# Nanobody substitutions against a Bacillota mRNA interferase

The target is an mRNA interferase from Bacillota.

Target sequence: MARRFYQGDLIKMDFNPTRGHEQRGFRPALVVSNDDFNELCGGLIKVVAITSEIKEFPLNMKLPDGLPVHGQVLLSQERTIDSSSVAREYSKVGSVPKAFLEEALEKIALTYK

Starting nanobody, numbered sequentially rather than by an antibody scheme: EVQLVESGGGVVQPGRSLRLSCAASGFTISNYFTHWVRQAPGKGLEWIGYITNRGYIDYNPSLKSLVTISRDDSTNTLYLQMNSLRAEDTAIYYCAKPRDGGYSGYDPRDLDYWGKGTLVTVSS

Predicted complex (target, then binder):
Amino acid sequence: MARRFYQGDLIKMDFNPTRGHEQRGFRPALVVSNDDFNELCGGLIKVVAITSEIKEFPLNMKLPDGLPVHGQVLLSQERTIDSSSVAREYSKVGSVPKAFLEEALEKIALTYK
Amino acid sequence: EVQLVESGGGVVQPGRSLRLSCAASGFTISNYFTHWVRQAPGKGLEWIGYITNRGYIDYNPSLKSLVTISRDDSTNTLYLQMNSLRAEDTAIYYCAKPRDGGYSGYDPRDLDYWGKGTLVTVSS
């Protein structure tokens, strides 16, 4: 059975080196692209980074307690990732509560018209 | 044929340490996520942790301070070091892997190949 990503999934993934302050290594992220995009767009998914560093910033959201990943979701750091790449190992580790996901999506939407 | 064989279990006193081994055959251990999972009497499966193809290690947060996972690629063997054992650590300990390399998750129900397990009994 093909492995699928769902909006709201918490994952860890081996990110490629990128420019700027983007994260490296086997790191947690939240899947924010919707289920149709994840299924139909050639293995592409859109994610936002998660960091254990706590900083006050309007586009940082602290993850609720009780999840397998701790820290803040960095809504300003949305990336499109090719999840079908054979060199990119990943782990699906859980999902965020629906209310958390809805708030995150609303905040991301504010950065688009 | 894919096989996973756990060893190193037995009866130990509380506060002691124990190292479990998982000998893999029929596949190269560094091409897959490989996992430790345990099942205490009357309980469901509890995921302990994994080591990825590239050697990243991840743990169940509730067990992270008690366990260390390692892998020896030259002997195709996965290890679980357990410290400061308590009565609640009494369980059958399994190693397991998914069918495909390069990905996995924290849910033991998604693992495809399992060893028979090794029993650890922590008793005074």

All structures and binding outcomes here are predicted by computation, not measured.

## CDR3, the target's strand and its N-terminus

Step 1. As I read the prediction, S104Y is a large loss for binding. In the starting design, the first baseline, binder Ser104 forms backbone-to-backbone hydrogen bonds with Tyr90 and Lys92 on a target strand. The tyrosine variant cannot be placed reliably, perhaps because the ring has no room where the backbones meet.

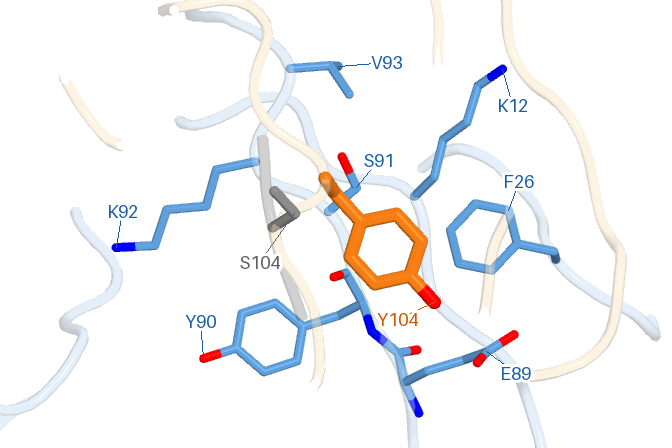
S104Y overlaid on the baseline pose, with the old side chain gray, the new one orange and target residues, including Tyr90, Ser91 and Lys92, blue. Each close-up shows one of several predicted models, with close polar atoms joined by dashes; the text counts only contacts that most of the models share.

Step 2. A quick pass on S104R: it seems to hurt predicted binding badly. Again no dependable pose emerges. Arginine is flexible and charged where tyrosine is aromatic, so their shared bulk is the likelier problem. Ser104 stays.

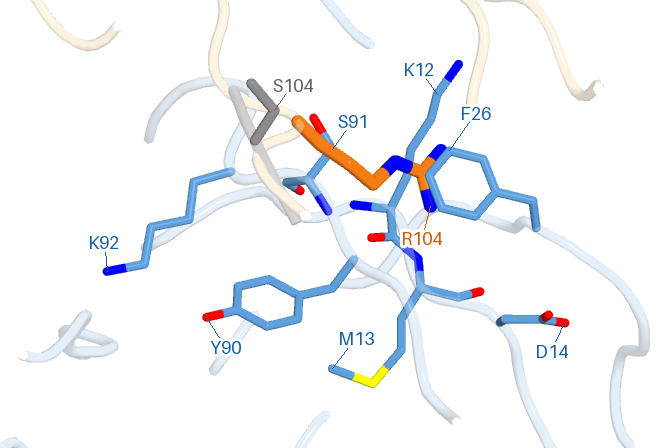
S104R overlaid on the baseline pose, near target Tyr90, Ser91 and Lys92.

Step 3. D100L is predicted to make a better binder than the baseline. Binder Asp100 has no lasting contact, whereas leucine rests against target Ala2 and Arg3, plausibly covering their nonpolar atoms. Elsewhere, the binder's Gly101 backbone gains a hydrogen bond to target Arg3, its Arg54 bonds to the target's Ala87 backbone, and its Tyr56 meets target Gln23. D100L joins the baseline.

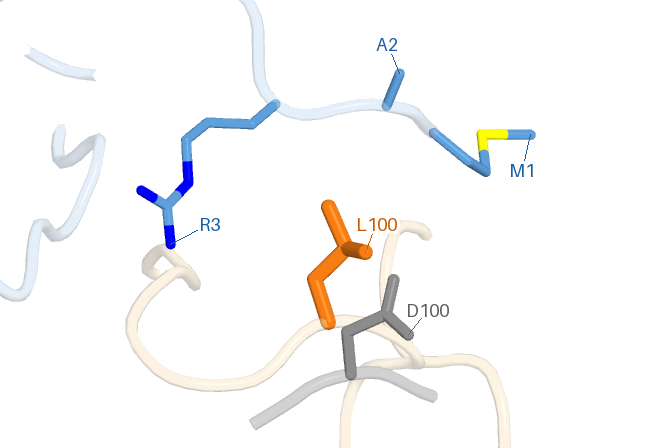
D100L beside target Met1, Ala2 and Arg3.

Step 4. Computed affinity following G105S and Y106R turns out much lower. Binder Gly105 only grazes target Ser91 and Lys92, while binder Tyr106 lies against target Pro68 and Val93 and pairs backbones with Lys92. The variant has no trustworthy pose. A charge may suit that nonpolar patch poorly, but the two substitutions cannot be separated, and neither is kept.

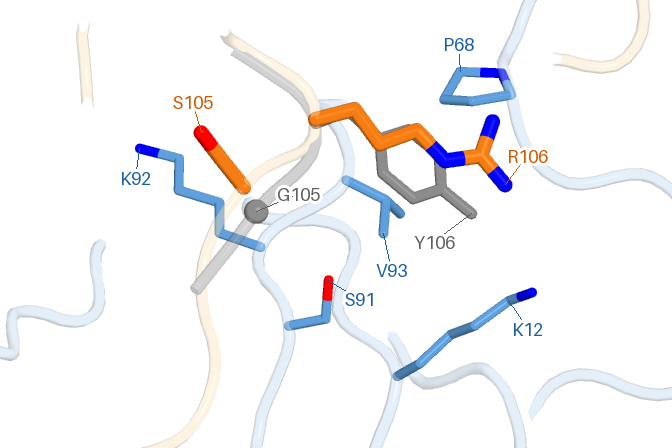
G105S and Y106R overlaid on the baseline pose, near target Pro68, Lys92 and Val93.

## Around target Glu89

Step 5. With N53S, affinity is expected to stay put. Binder Asn53, in CDR2, hydrogen-bonds to target Glu89 through its backbone; serine keeps this and adds a side-chain bond. Binder Arg54 gains a salt bridge to Glu89 but leaves target Pro17, and binder Thr52 loses its packing against Glu89. The changes may simply cancel, and the baseline stands.

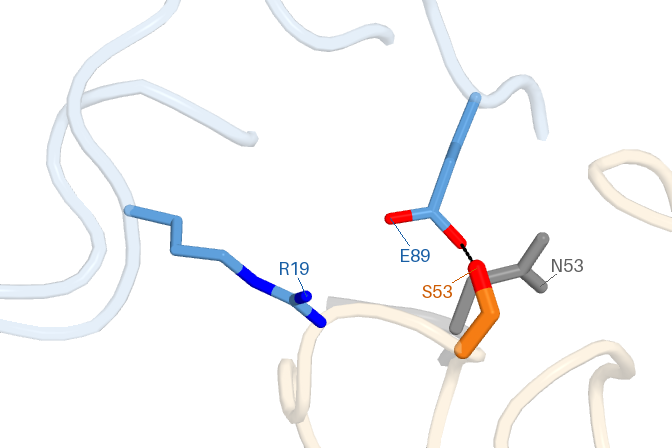
N53S beside target Arg19 and Glu89.

Step 6. T52K with R54V probably impairs binding severely, going by the prediction. Binder Thr52 touches target Phe26 and hydrogen-bonds to Glu89. Binder Arg54 forms a salt bridge with target Asp14 and also contacts Pro17, Arg19, Ala87 and Glu89. No reliable complex remains; crowding at position 52 or the missing charge at 54 could be responsible. Both are dropped.

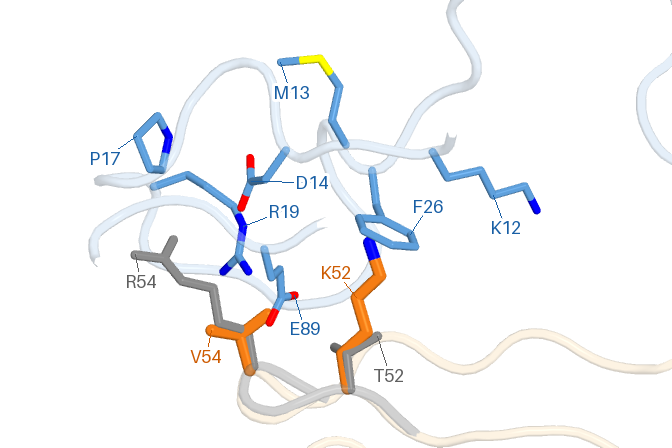
T52K and R54V overlaid on the baseline pose, near target Asp14, Phe26 and Glu89.

Step 7. The way I see it, N53S with G101K is a predicted gain for binding. Binder Ser53 again adds a bond to target Glu89, and Lys101 in CDR3 keeps glycine's backbone bond to target Arg3. Binder Tyr56 trades target Gln23 for a bond to the Glu22 backbone, and binder Thr52 again loses its Glu89 packing.

Since N53S alone is neutral, the lysine appears to make the difference, at least alongside serine, though its contacts do not show why. Both substitutions enter the baseline.

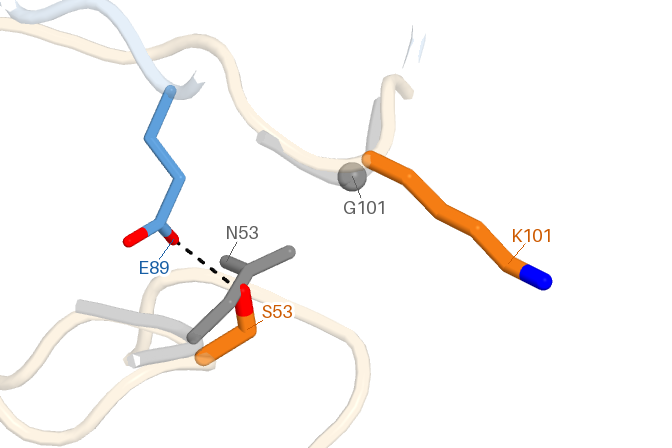
N53S and G101K, shown with target Glu89.

## Packing across the CDRs

Step 8. At a glance, F33P with Y106F seems to hurt modelled binding greatly. Binder Phe33, in CDR1, sits against target Phe26 and Glu89, and binder Tyr106 covers target Pro68 and Val93. The variant's placement is uncertain. Proline removes a flat aromatic surface and constrains the backbone, making it the stronger suspect, but Y106F is not tested alone. Neither is kept.

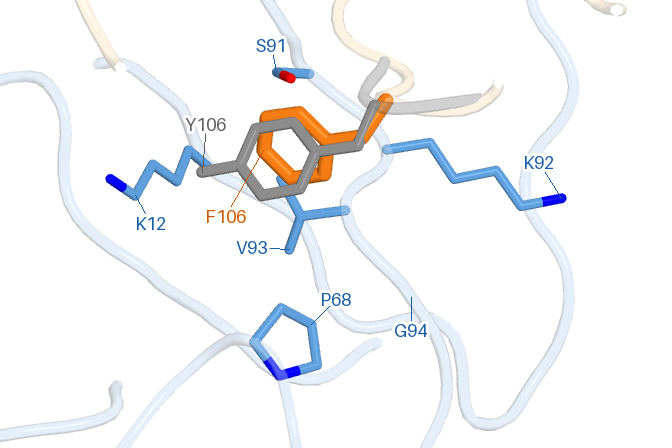
Y106F overlaid on the baseline pose, near target Pro68, Lys92 and Val93.

Step 9. T52H with L100V is predicted to make a much poorer binder than the baseline. Binder His52 still touches target Phe26 and bonds to Glu89, but the binder's Phe33 packing and Ser53 backbone bond with Glu89 disappear, as does its Tyr56 bond to target Glu22. Binder Val100 only brushes target Met1, where leucine spans Met1, Ala2 and Arg3. Histidine's bulk, valine's shorter reach or both may be responsible, and the pair is dropped.

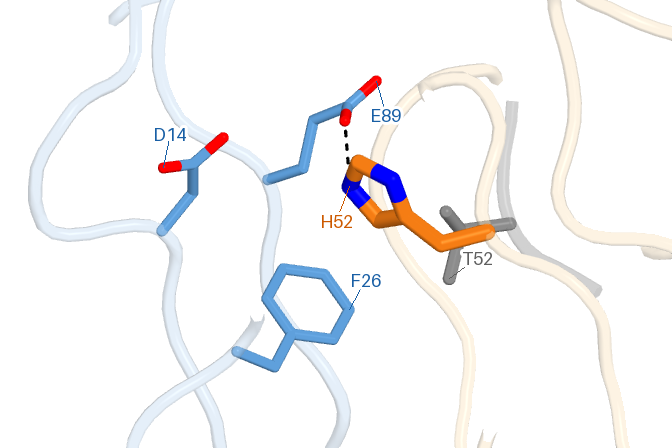
T52H beside target Asp14, Phe26 and Glu89.

Step 10. Predicted affinity after R54Y and Y103Q comes out far lower, with no credible pose. Tyrosine cannot reproduce binder Arg54's salt bridge to target Asp14. Glutamine lacks the ring that binder Tyr103 lays against target Arg3, Phe5 and Tyr90 while bonding to the Arg4 backbone. Either loss could matter, and the baseline stands.

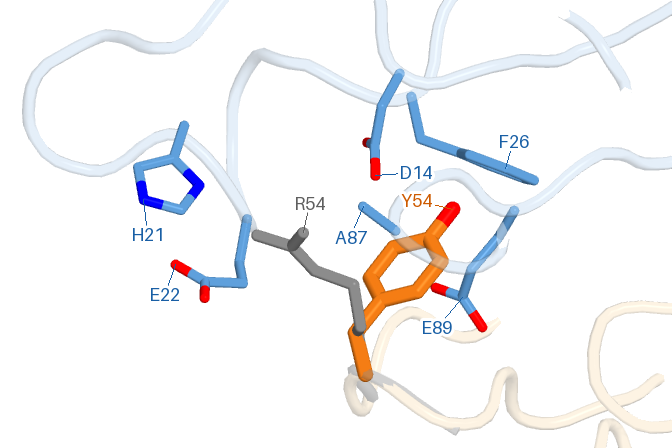
R54Y overlaid on the baseline pose, near target Asp14, Phe26 and Glu89.

Step 11. With L100F and G105S, affinity is expected to decrease. Binder Phe100 holds none of leucine's contacts with the target's N-terminus, although binder Ser105 now rests against target Lys92, which glycine only grazes. Binder Tyr56 loses its bond to target Glu22. Shape may matter as much as hydrophobicity at position 100, but neither substitution is isolated, and neither is kept.

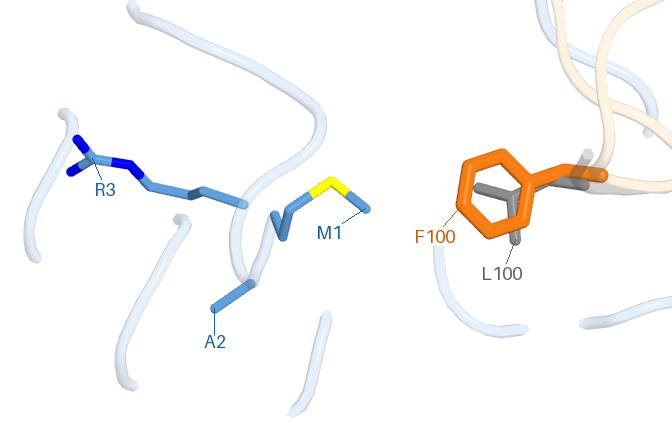
L100F, shown with target Met1, Ala2 and Arg3.

## The target's strands and neighbouring loops

Step 12. S104K probably impairs binding severely, according to the model. No convincing pose replaces the one in which binder Ser104 pairs with target Tyr90 and Lys92. Tyrosine, arginine and lysine all fare alike, suggesting that this pairing needs a small side chain. Serine stays.

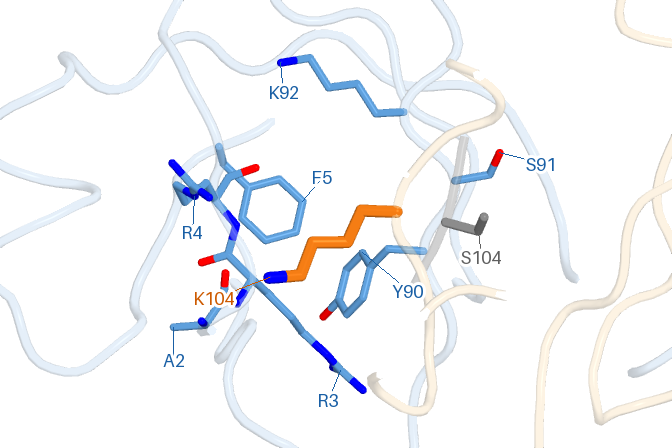
S104K overlaid on the baseline pose, near target Phe5, Tyr90 and Lys92.

Step 13. To my eye, D58N is a large loss for predicted binding. Binder Asp58, in CDR2, lies against target Lys12 in a salt bridge, whereas asparagine offers only a hydrogen bond. Binder Leu100 and Tyr106 lose target Arg3 and Pro68 respectively, though the binder's Ser104 backbone gains a bond to target Ser91. Aspartate and asparagine are nearly the same size, which points to the charge. Asp58 stays.

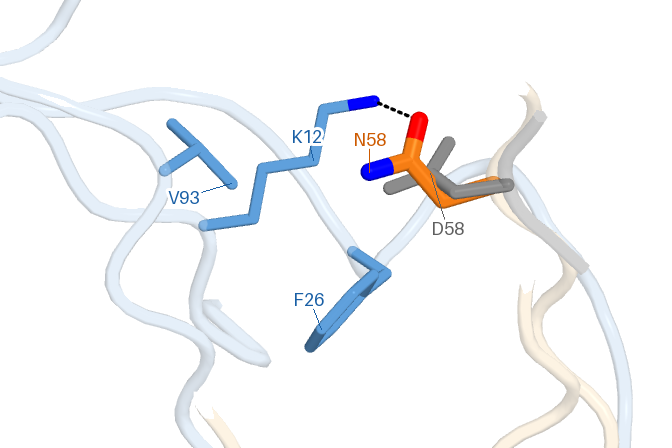
D58N beside target Lys12, Phe26 and Val93.

Step 14. A quick look at Y106E: it seems to hurt computed binding badly. Binder Glu106 still touches target Val93 but loses tyrosine's contact with Pro68 and the backbone pairing with Lys92. Binder Tyr56 also releases target Glu22. A carboxylate is presumably a poor cover for this nonpolar patch, and tyrosine is retained.

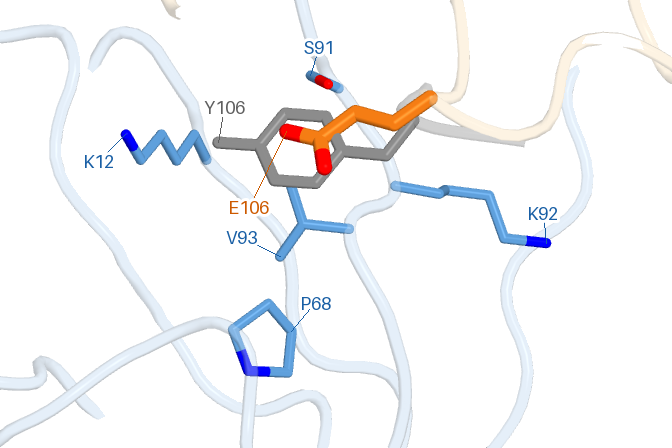
Y106E, shown with target Pro68, Lys92 and Val93.

Step 15. T52K with R54H is predicted to give a far poorer binder than the baseline, and its position on the target is unresolved. Lysine may not fit where binder Thr52 meets target Phe26 and Glu89. Histidine, shorter and mostly neutral, is unlikely to replace binder Arg54's salt bridge to target Asp14. The effects are inseparable, and both are dropped.

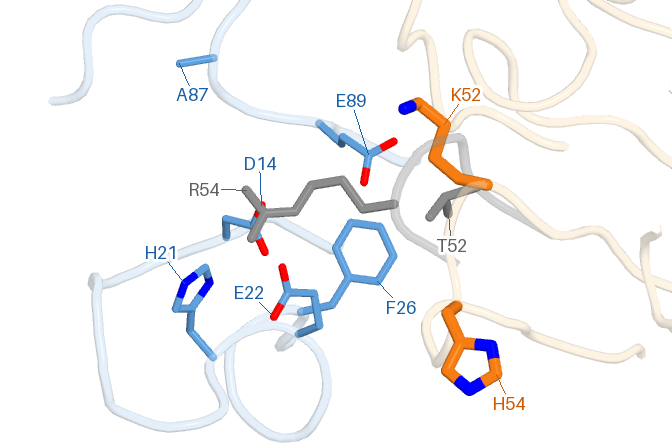
T52K and R54H overlaid on the baseline pose, near target Asp14, Phe26 and Glu89.

Step 16. Modelled affinity following Y103F turns out essentially unchanged. Binder Phe103 loses tyrosine's hydrogen bond to the target's Arg4 backbone, but still lies against Arg3, Phe5 and Tyr90 and adds Lys92. Binder Arg99 gains a bond to the target's Met1 backbone. The hydroxyl looks dispensable, though the baseline keeps Tyr103.

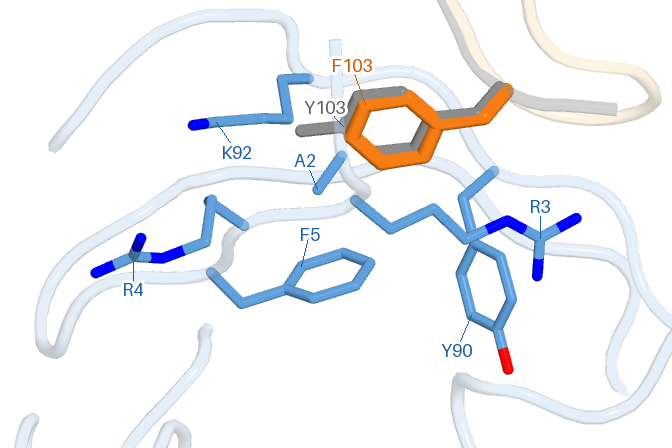
Y103F beside target Arg3, Arg4, Phe5, Tyr90 and Lys92.

## The whole interface

The best design carries N53S, D100L and G101K. It is predicted to bind far better than the start, with moderate confidence in the modelled interface.

Final sequence: EVQLVESGGGVVQPGRSLRLSCAASGFTISNYFTHWVRQAPGKGLEWIGYITSRGYIDYNPSLKSLVTISRDDSTNTLYLQMNSLRAEDTAIYYCAKPRLKGYSGYDPRDLDYWGKGTLVTVSS

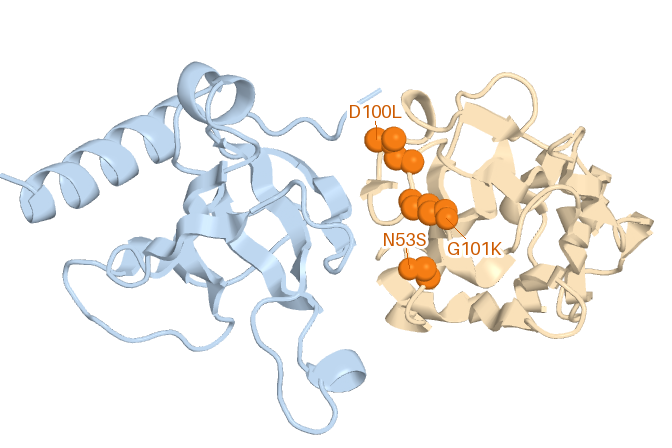
The final complex, with the target pale blue, the binder pale orange and the side chains changed by N53S, D100L and G101K as orange spheres.

The predictions favor a CDR3 that pairs its backbone with target Tyr90 and Lys92 through binder Gly102, a small Ser104 and Tyr106. Around that pairing, they favor an aromatic ring at binder position 103, tyrosine at 106 over target Pro68 and Val93, and leucine at 100 against the target's N-terminus. Binder Lys101 is favored in combination with Ser53.

In CDR2, they favor complementary charges: binder Asp58 opposite target Lys12 and, less directly tested, binder Arg54 opposite target Asp14. The binder's small, polar Thr52 and Ser53 bond to target Glu89, while its Phe33, Tyr50 and Tyr56 gather around target Phe26.

They disfavor bulk at binder position 104, loss of the charge at 58 and glutamate at 106. Proline at 33, larger residues at 52, replacement of Arg54, valine or phenylalanine at 100, glutamine at 103, serine at 105 and arginine at 106 also warrant caution, though that evidence comes only from paired substitutions.